Mutating an antibody against the VAV3 SH2 domain

An arginine on a loop of the human VAV3 SH2 domain stands out at this site: the starting antibody Fv meets it with a tyrosine, an asparagine and a glutamate at once. VAV3 is a guanine nucleotide exchange factor. All structures here, and the binding verdicts drawn from them, are computed rather than measured.

Target sequence: WYAGAMERLQAETELINRVNSTYLVRHRTKESGEYAISIKYNNEAKHIKILTRDGFFHIAENRKFKSLMELVEYYKHHSLKEGFRTLDTTLQFPY

Starting antibody: VH: QVQLVQSGAEVKKPGASVKVSCKASGYTFTNYAMHWVRQAPGQGLEWMGYINPGDGETKYNEKFRGKATMTSDTSASTAYMELSSLRSDDTAVYYCAREGDSGSGMDYWGQGTTVTVSS VL: DIVMTQSPSTLSASVGDRVTITCKASQDVDYYLAWYQQKPGKAPKLLISDDDPDPSGVPSRFSGSGSGTEFTLTISSLQPDDFATYFCQQARYLPETFGQGTKLEIK

The two are predicted to dock like this:
């Protein structure tokens, strides 16, 4: 699921022909150097910033993880809606 | 292209109500929350609330609770905001604005609907 | 409610100038902050958010920095099209709130 250095438009290209709930995690290289989830949802690519603070990763302030792997593993089984109100799916299919 | 087209200007008397529409195109309407923002003449921007068209969830700025009612029609890709019991200080431009993917900004805005409440 | 205070309220500058507008939050809003440009009679336009700066068509001369309680919008070389009012906005806490605006005028 980790795509390495990748910007939004590249992620959209990787997801254009994938089934809904196909996802990747990417590292933004030019702006902030932070991570994002890109996921196919209702036939569109959606992008979720993974917030990094004090060595922890999160998409919801009340649920932080020590690694991207722990974050991804949790959201394989729990809806992303916790972090983004319009995104009611799990991380189902790695790209 | 993403486009939000709002209904036309309204002139109302105090005590009346008004329903402003915001028709979305160029994206999947249920994938993004729709916010409403007002701007009184010569003033800044004030957040009124949002609706999630996917599940119908709404959140209101407490200042507008009881004043504003936000709804949507997913088959028409249209969000609505109704203002009740209008007063002269409800005179403003009202914008719909789509929440962006990150949830940190409103990436597309309607052209605005001027509501004028005559005294 | 989180109060967002912009400074200056009005800024006069010339084409080619570098300008900085600041926005101060009454509480820590982390990086849930956006910047908008608004011209008279027009809707606001998103300039900066904490996400991919992507194909929105925003010129590279606009940049945002800061986190927590203090944020800046920098325009590295003013163009004639940049004279407008600028707003910051926090989205960490409900109600979401905007700064009072900074009017950027031609000198």
């Amino acid at each position: 699921w980790y795509a390495g250095a990748m910007e939004r438009l590249q992620a959209e290209t990787e997801l254009i022909n994938r089934v809904n709930s196909t996802y990747l995690v990417r590292h933004r290289t030019k702006e902030s150097g932070e991570y994002a989830i890109s996921i196919k949802y209702n036939n569109e690519a959606k992008h979720i910033k993974i917030l990094t603070r004090d060595g922890f990763f999160h998409i919801a302030e009340n649920r932080k993880f020590k690694s991207l792997m722990e974050l991804v593993e949790y959201y394989k089984h729990h809806s992303l809606k916790e972090g983004f109100r319009t995104l009611d799916t799990t991380l189902q299919f790695p790209y | 292209q993403v486009q939000l087209v709002q209904s036309g200007a309204e002139v109302k008397k105090p005590g009346a109500s008004v329903k402003v529409s915001c028709k979305a195109s160029g994206y999947t309407f249920t994938n993004y929350a729709m916010h409403w923002v007002r701007q009184a003449p010569g003033q800044g921007l004030e957040w009124m609330g949002y609706i999630n068209p996917g599940d119908g969830e709404t959140k209101y700025n407490e200042k507008f609770r009881g004043k504003a009612t936000m709804t949507s029609d997913t088959s028409a890709s249209t969000a609505y905001m109704e203002l009740s019991s209008l007063r002269s200080d409800d005179t403003a431009v009202y914008y719909c604005a789509r929440e962006g993917d990150s949830g940190s900004g409103m990436d597309y805005w309607g052209q605005g609907t001027t509501v004028t409440v005559s005294s | 409610d989180i109060v967002m205070t912009q400074s200056p309220s009005t800024l006069s500058a010339s084409v080619g100038d570098r300008v900085t507008i600041t926005c101060k939050a009454s509480q820590d809003v982390d990086y849930y902050l956006a910047w908008y440009q608004q011209k008279p009679g027009k809707a606001p336009k998103l300039l900066i958010s904490d996400d991919d700066p992507d194909p929105s068509g925003v010129p590279s001369r606009f940049s945002g920095s800061g986190s927590g309680t203090e944020f800046t919008l920098t325009i590295s070389s003013l163009q004639p099209d940049d004279f407008a009012t600028y707003f910051c906005q926090q989205a960490r806490y409900l109600p979401e709130t905007f700064g009072q605006g900074t009017k950027l005028e031609i000198k």

Numbering is sequential along each chain. H: and L: mark the antibody's heavy and light chains, and unprefixed residues belong to the target. The arginine is R85, held by H:Y50, H:N52 and H:E99. Each mutant is built on and compared with the running best, initially the starting antibody.

What does H:G54→K / L:V29→I / L:Y32→F do?

Prediction: Modelled affinity holds about level, and the mutant is set aside. The lysine in CDR-H2 adds a hydrogen bond to Y41, L:I29 makes no lasting contact, and L:F32 rests on L51 as the tyrosine did. Losses elsewhere, including the H:D101 salt bridge to R8, may offset the new bond.

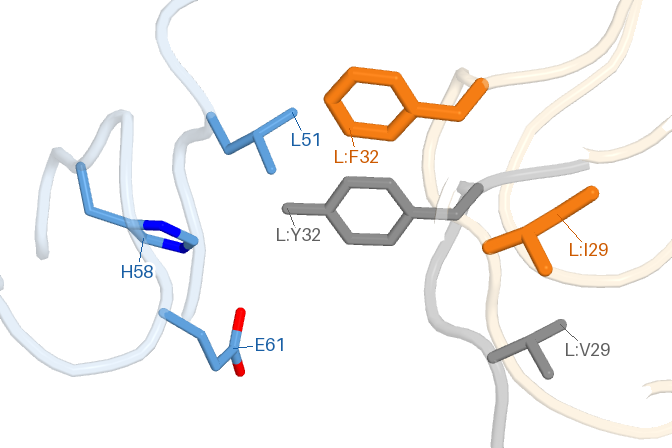
L:Y32→F and L:V29→I, with old side chains gray, new ones orange, and target residues L51, H58 and E61 blue. In every panel, a dashed line is a polar contact in that particular model; the text goes by what most predictions agree on, which may be fewer bonds.

How does H:A33→I / L:D51→S / L:P55→E fare?

Prediction: It underperforms in silico and is dropped. In CDR-L2, L:S51 trades a salt bridge to R8 and a backbone hydrogen bond to R28 for a hydrogen bond to K49. L:E55 picks up R8, and H:I33 settles against T86 while nearby H:N31 loses Y41. These mixed changes identify no single cause.

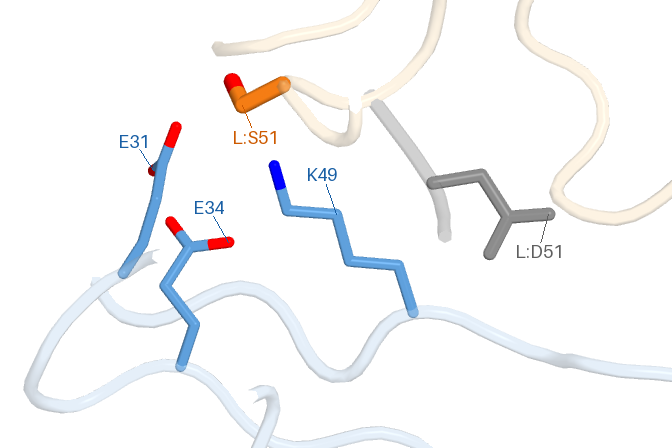
L:D51→S near E31, E34 and K49, with the old binder overlaid on the new pose.

What about H:T28→I / H:S102→P / L:D51→A?

Prediction: Predicted affinity rises, making this the running best. Where serine only grazed the target, the CDR-H3 proline lies against I48, F84 and L87, a hydrophobic patch suited to its nonpolar ring. H:I28 exchanges hydrogen bonds to E44 for packing against N43 and E44, and L:A51 gives up R8 and R28. Added packing plausibly outweighs the lost polar bonds, though no mutation is isolated.

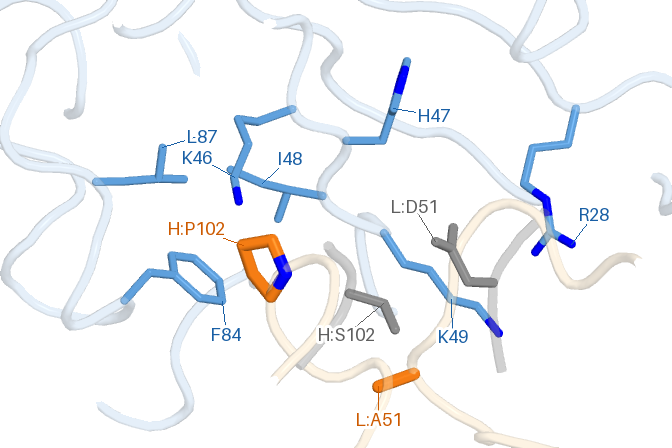
H:S102→P and L:D51→A with R28, I48, K49, F84 and L87.

What follows from H:P102→G / L:Y32→F / L:P55→G?

Prediction: Little change is expected, and the running best stands. H:G102 loses the hydrophobic patch but forms a backbone-to-backbone hydrogen bond with H47, which may compensate. L:F32 loses the hydroxyl's bond to the I59 backbone while touching L51 and A60. L:G55, like the proline, only brushes R28.

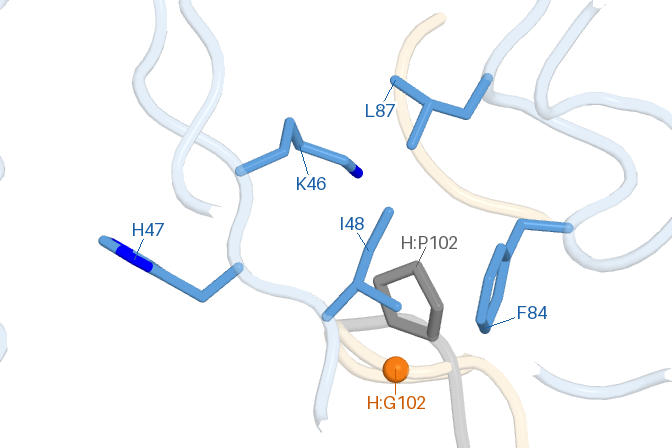
H:P102→G beside H47, I48, F84 and L87.

How does H:G54→A / L:Y31→F / L:P55→G compare?

Prediction: It roughly ties in silico and is not kept. In CDR-L1, L:F31 still lies against L51 and R53 but cannot hydrogen-bond to the T52 backbone, suggesting that the ring matters more than its hydroxyl. The other two positions have little or no target contact either way.

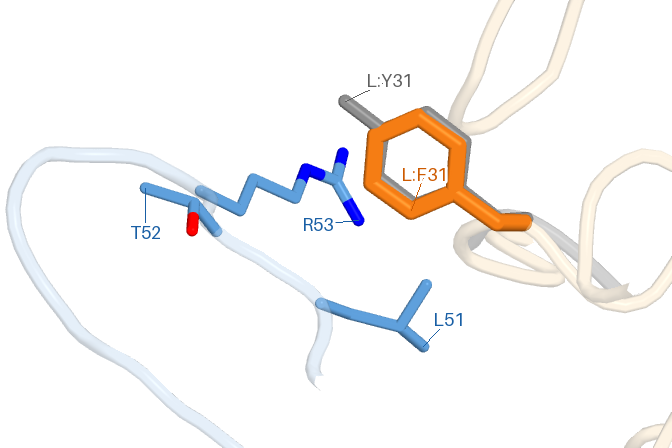
L:Y31→F beside L51, T52 and R53.

What happens with H:N31→E / L:P53→Y / L:R92→K?

Prediction: Predicted affinity falls steeply, and the mutant is discarded. It cannot be placed reliably on the target, so its contacts are unknown. In the running best, H:N31 hydrogen-bonds to N42, E44 and K46, L:P53 fits against H47, I48 and K49, and L:R92 pairs with E61. A glutamate might repel E44 and a tyrosine might crowd the strand, but both ideas are conjecture.

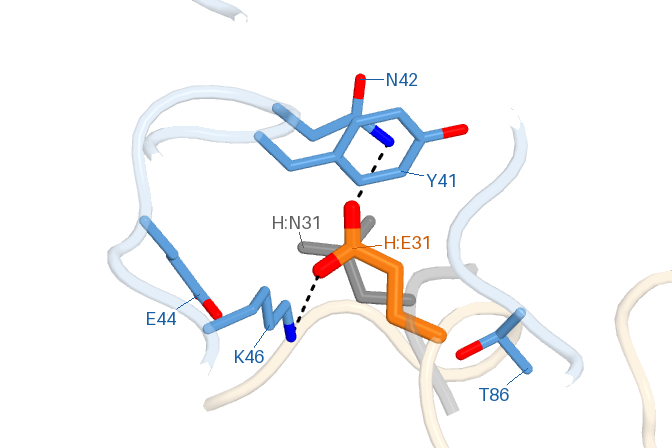
H:N31→E with Y41, N42, E44 and K46.

And H:G54→A / L:P55→G / L:R92→S?

Prediction: This set is expected to hurt and is left behind. The CDR-L3 arginine lay against E61 and formed a salt bridge with it, whereas the short serine makes no stable contact. L:Y31 also loses L51. The other two mutations were tolerated together earlier, so the lost reach to E61 is a possible cause.

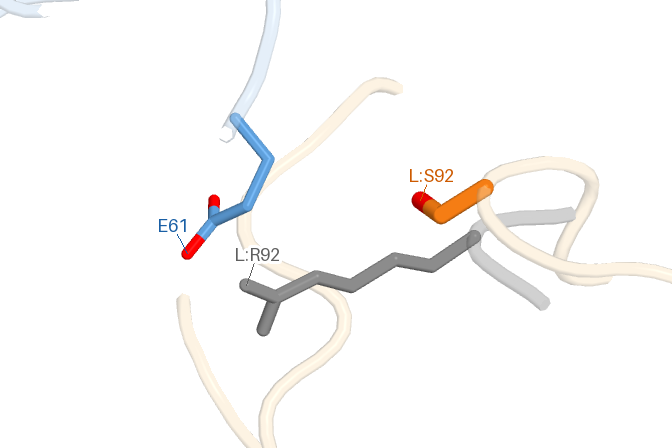
L:R92→S near E61.

What comes of H:S104→P / L:Y32→F / L:Y93→S?

Prediction: Computed affinity hardly moves, so nothing carries forward. Neither serine nor proline at H:104 engages the target, and L:Y93 had only a glancing contact with E61 to lose. L:F32 again keeps L51 without the bond to I59.

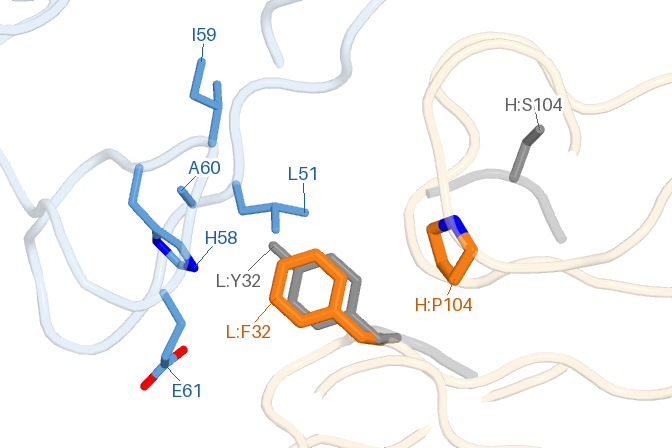
L:Y32→F and H:S104→P with L51, I59, A60 and E61.

How does H:I28→T / H:P102→S / L:D54→E turn out?

Prediction: It underperforms badly in silico and is rejected. The two reversions restore the threonine's hydrogen bonds to E44 but surrender packing, including that against I48, F84 and L87. In CDR-L2, L:D54 formed salt bridges with both R8 and R26; the longer glutamate touches more residues but bridges only to R26. Both lost packing and altered charge pairing could contribute.

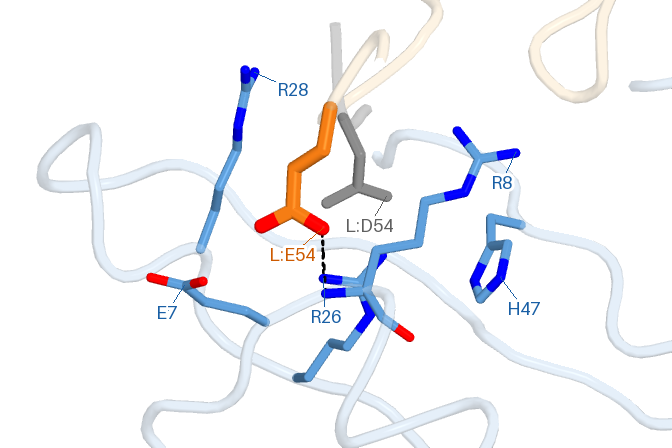
L:D54→E among E7, R8, R26 and R28.

What does L:Y32→F / L:P55→G / L:R92→L do?

Prediction: The trio is expected to help and becomes the running best. L:F32 stays on L51, and L:G55 remains peripheral. Leucine loses the salt bridge to E61 but, unlike serine, still leans on that residue, and it removes a positive charge near R53. Keeping bulk while easing repulsion may explain the gain, although the leucine is not tested alone.

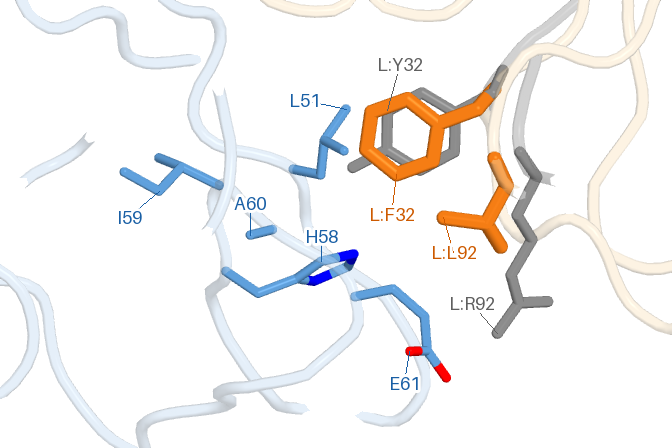
L:Y32→F and L:R92→L with L51, I59, A60 and E61.

What is the effect of H:D55→A / H:E99→D / L:P53→Q?

Prediction: Predicted affinity falls sharply, and the running best stays. H:A55 cannot keep the salt bridge to K81, while the shorter H:D99 still pairs with R85. L:Q53 contacts R28 but abandons H47, I48 and K49, where the compact proline sat. Losing a charge pair and that strand contact together may be too costly.

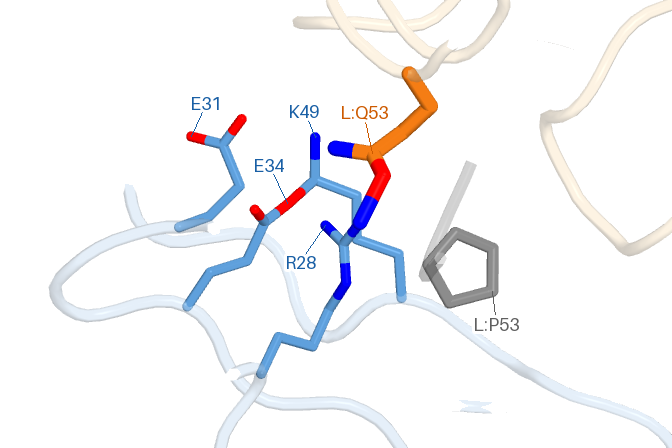
L:P53→Q near R28, E31, E34 and K49, with the old binder overlaid on the new pose.

How about H:G54→K / L:V29→I / L:A91→L?

Prediction: It slightly outperforms in silico and takes over as the running best. H:K54 reaches Y41 with a hydrogen bond, while neither light-chain residue holds a target contact. The first two mutations also appeared in an earlier tie, so the contacts do not fully explain this small gain.

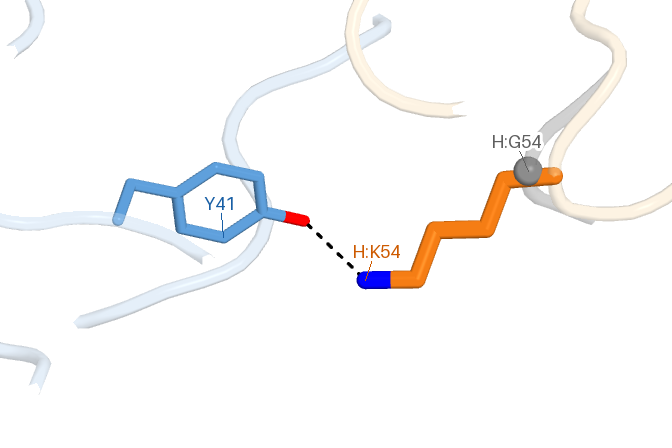
H:G54→K beside Y41.

What follows from H:P102→S / L:D54→E / L:G55→P?

Prediction: These mutations are expected to hurt and are not adopted. H:S102 keeps F84 but loses I48, which L:P53 also releases, and L:P55 has no stable partner. L:E54 now forms salt bridges with R8, R26 and R28, so extra charge pairs evidently do not ensure a gain. The serine and glutamate again arrive together, leaving their effects entangled.

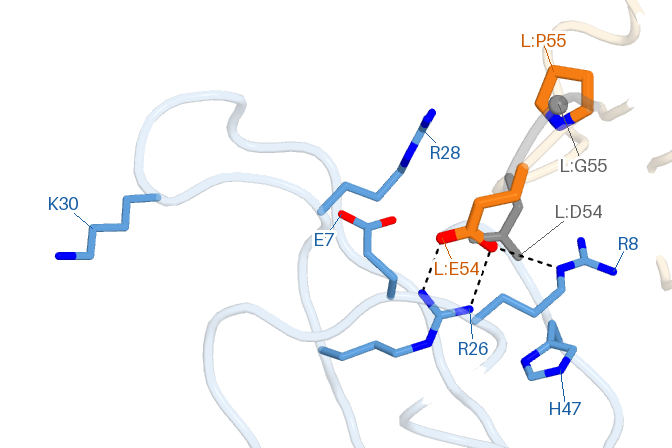
L:D54→E and L:G55→P with E7, R8, R26 and R28.

How does H:N31→L / L:D52→E / L:D54→W fare?

Prediction: It underperforms by a wide margin in silico and is dropped. The CDR-H1 leucine still touches N42, but the hydrogen bonds to N42, E44 and K46 vanish. The bulky, uncharged L:W54 loses both salt bridges and only skims R8. L:E52 gains a salt bridge to R28, apparently too little to compensate.

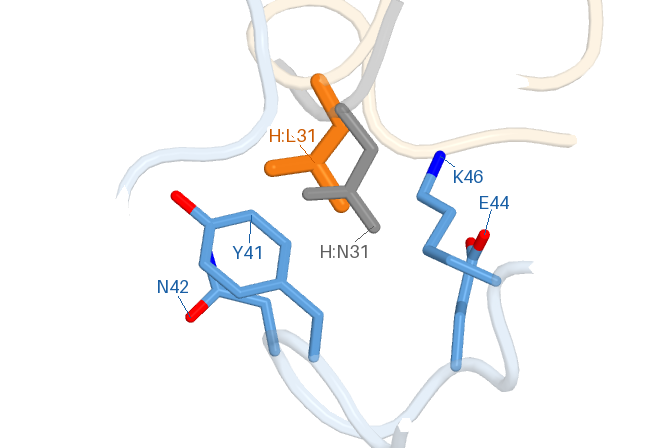
H:N31→L beside Y41, N42, E44 and K46.

What happens with H:A33→Q / H:Y50→E / L:D54→Y?

Prediction: Predicted affinity falls far, leaving the running best in place. H:Q33 gains a hydrogen bond to R85, and H:E50 replaces the tyrosine's packing and hydrogen bond with a salt bridge. Yet H:E99 and H:N52 let go of R85, so new partners seem merely to displace old ones. L:Y54 touches R8 and K49 but lacks the charge that paired with R8 and R26.

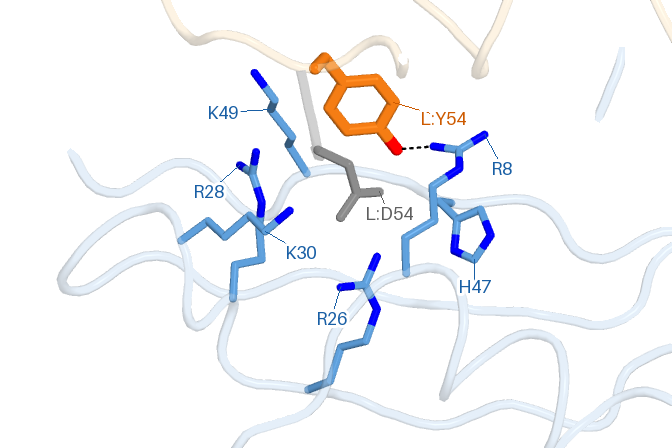
L:D54→Y with R8, R26, R28 and K49.

And H:K54→S / H:D101→N / L:Y93→S?

Prediction: The mutant is about even in silico and is not retained. H:S54 loses the hydrogen bond to Y41, the neutral H:N101 loses the salt bridge to R8, and L:S93 no longer brushes E61. These contacts appear dispensable, or new ones, such as H:P102 against K46, make up for them.

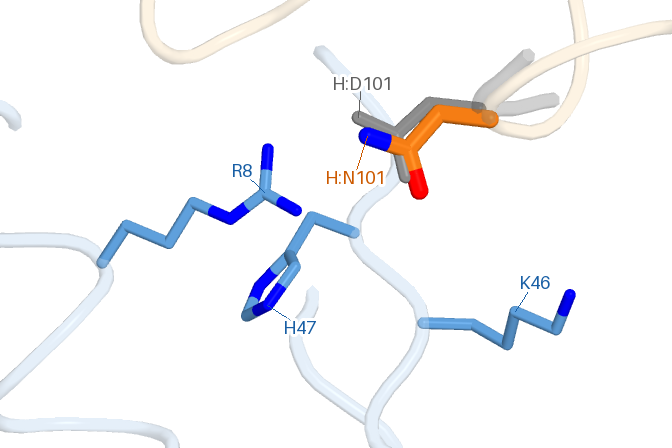
H:D101→N near R8, K46 and H47.

What comes of L:Y31→F / L:F32→L / L:G55→R?

Prediction: The combination is expected to hurt greatly and is discarded. L:F31 loses its bond to T52, a loss tolerated earlier, and both it and L:L32 stay against L51. L:R55 brings a positive charge close to R8, where glycine made no contact. Repulsion is a plausible cause, but L:D30 also loses its salt bridge to R53, and no mutation is isolated.

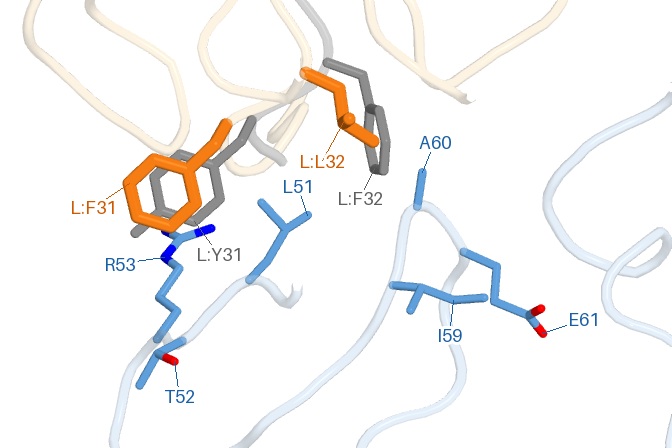
L:Y31→F and L:F32→L with L51, T52, R53 and A60.

Which design comes out best overall?

It carries H:T28→I / H:G54→K / H:S102→P / L:V29→I / L:Y32→F / L:D51→A / L:P55→G / L:A91→L / L:R92→L. It far outperforms the starting antibody in silico, and its interface is modelled with confidence.

Final antibody: VH: QVQLVQSGAEVKKPGASVKVSCKASGYIFTNYAMHWVRQAPGQGLEWMGYINPKDGETKYNEKFRGKATMTSDTSASTAYMELSSLRSDDTAVYYCAREGDPGSGMDYWGQGTTVTVSS VL: DIVMTQSPSTLSASVGDRVTITCKASQDIDYFLAWYQQKPGKAPKLLISDADPDGSGVPSRFSGSGSGTEFTLTISSLQPDDFATYFCQQLLYLPETFGQGTKLEIK

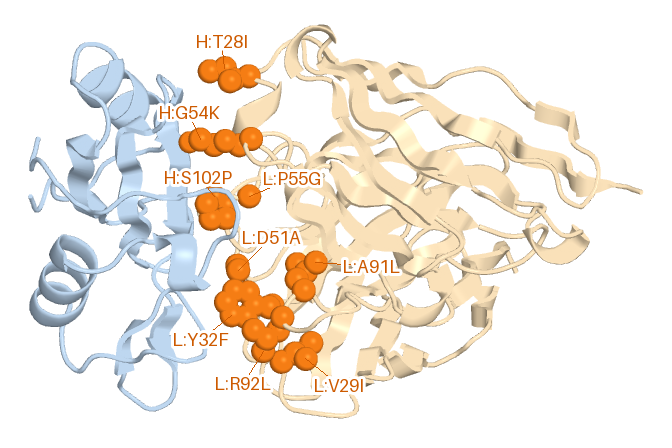
The final complex, with the target pale blue, the binder pale orange, and side chains that differ from the start as orange spheres.

What does this target want from a binder?

The predictions favor acidic side chains facing its arginines: L:D54 at R8 and R26, L:D28 and L:D30 at R53, and H:E99 and L:E96 at R85, supported by H:Y50 and H:N52. They also favor a neutral amide at H:31 for hydrogen bonding around N42 and E44.

Between these polar anchors, they favor nonpolar packing: prolines at H:102 and L:53 around I48, aromatic rings at L:31 and L:32 against L51, isoleucine at H:28 against E44, and leucine at L:92 against E61. Glycine at H:102 appears tolerable, and H:54, H:101 and L:93 seem permissive.

The predictions disfavor mutants that replace H:N31, L:P53 or L:D54, return H:102 to serine, shrink L:92 to serine, rearrange the partners of R85, or put a positive charge beside R8. Because every mutant carries several mutations, each preference remains an inference from combinations.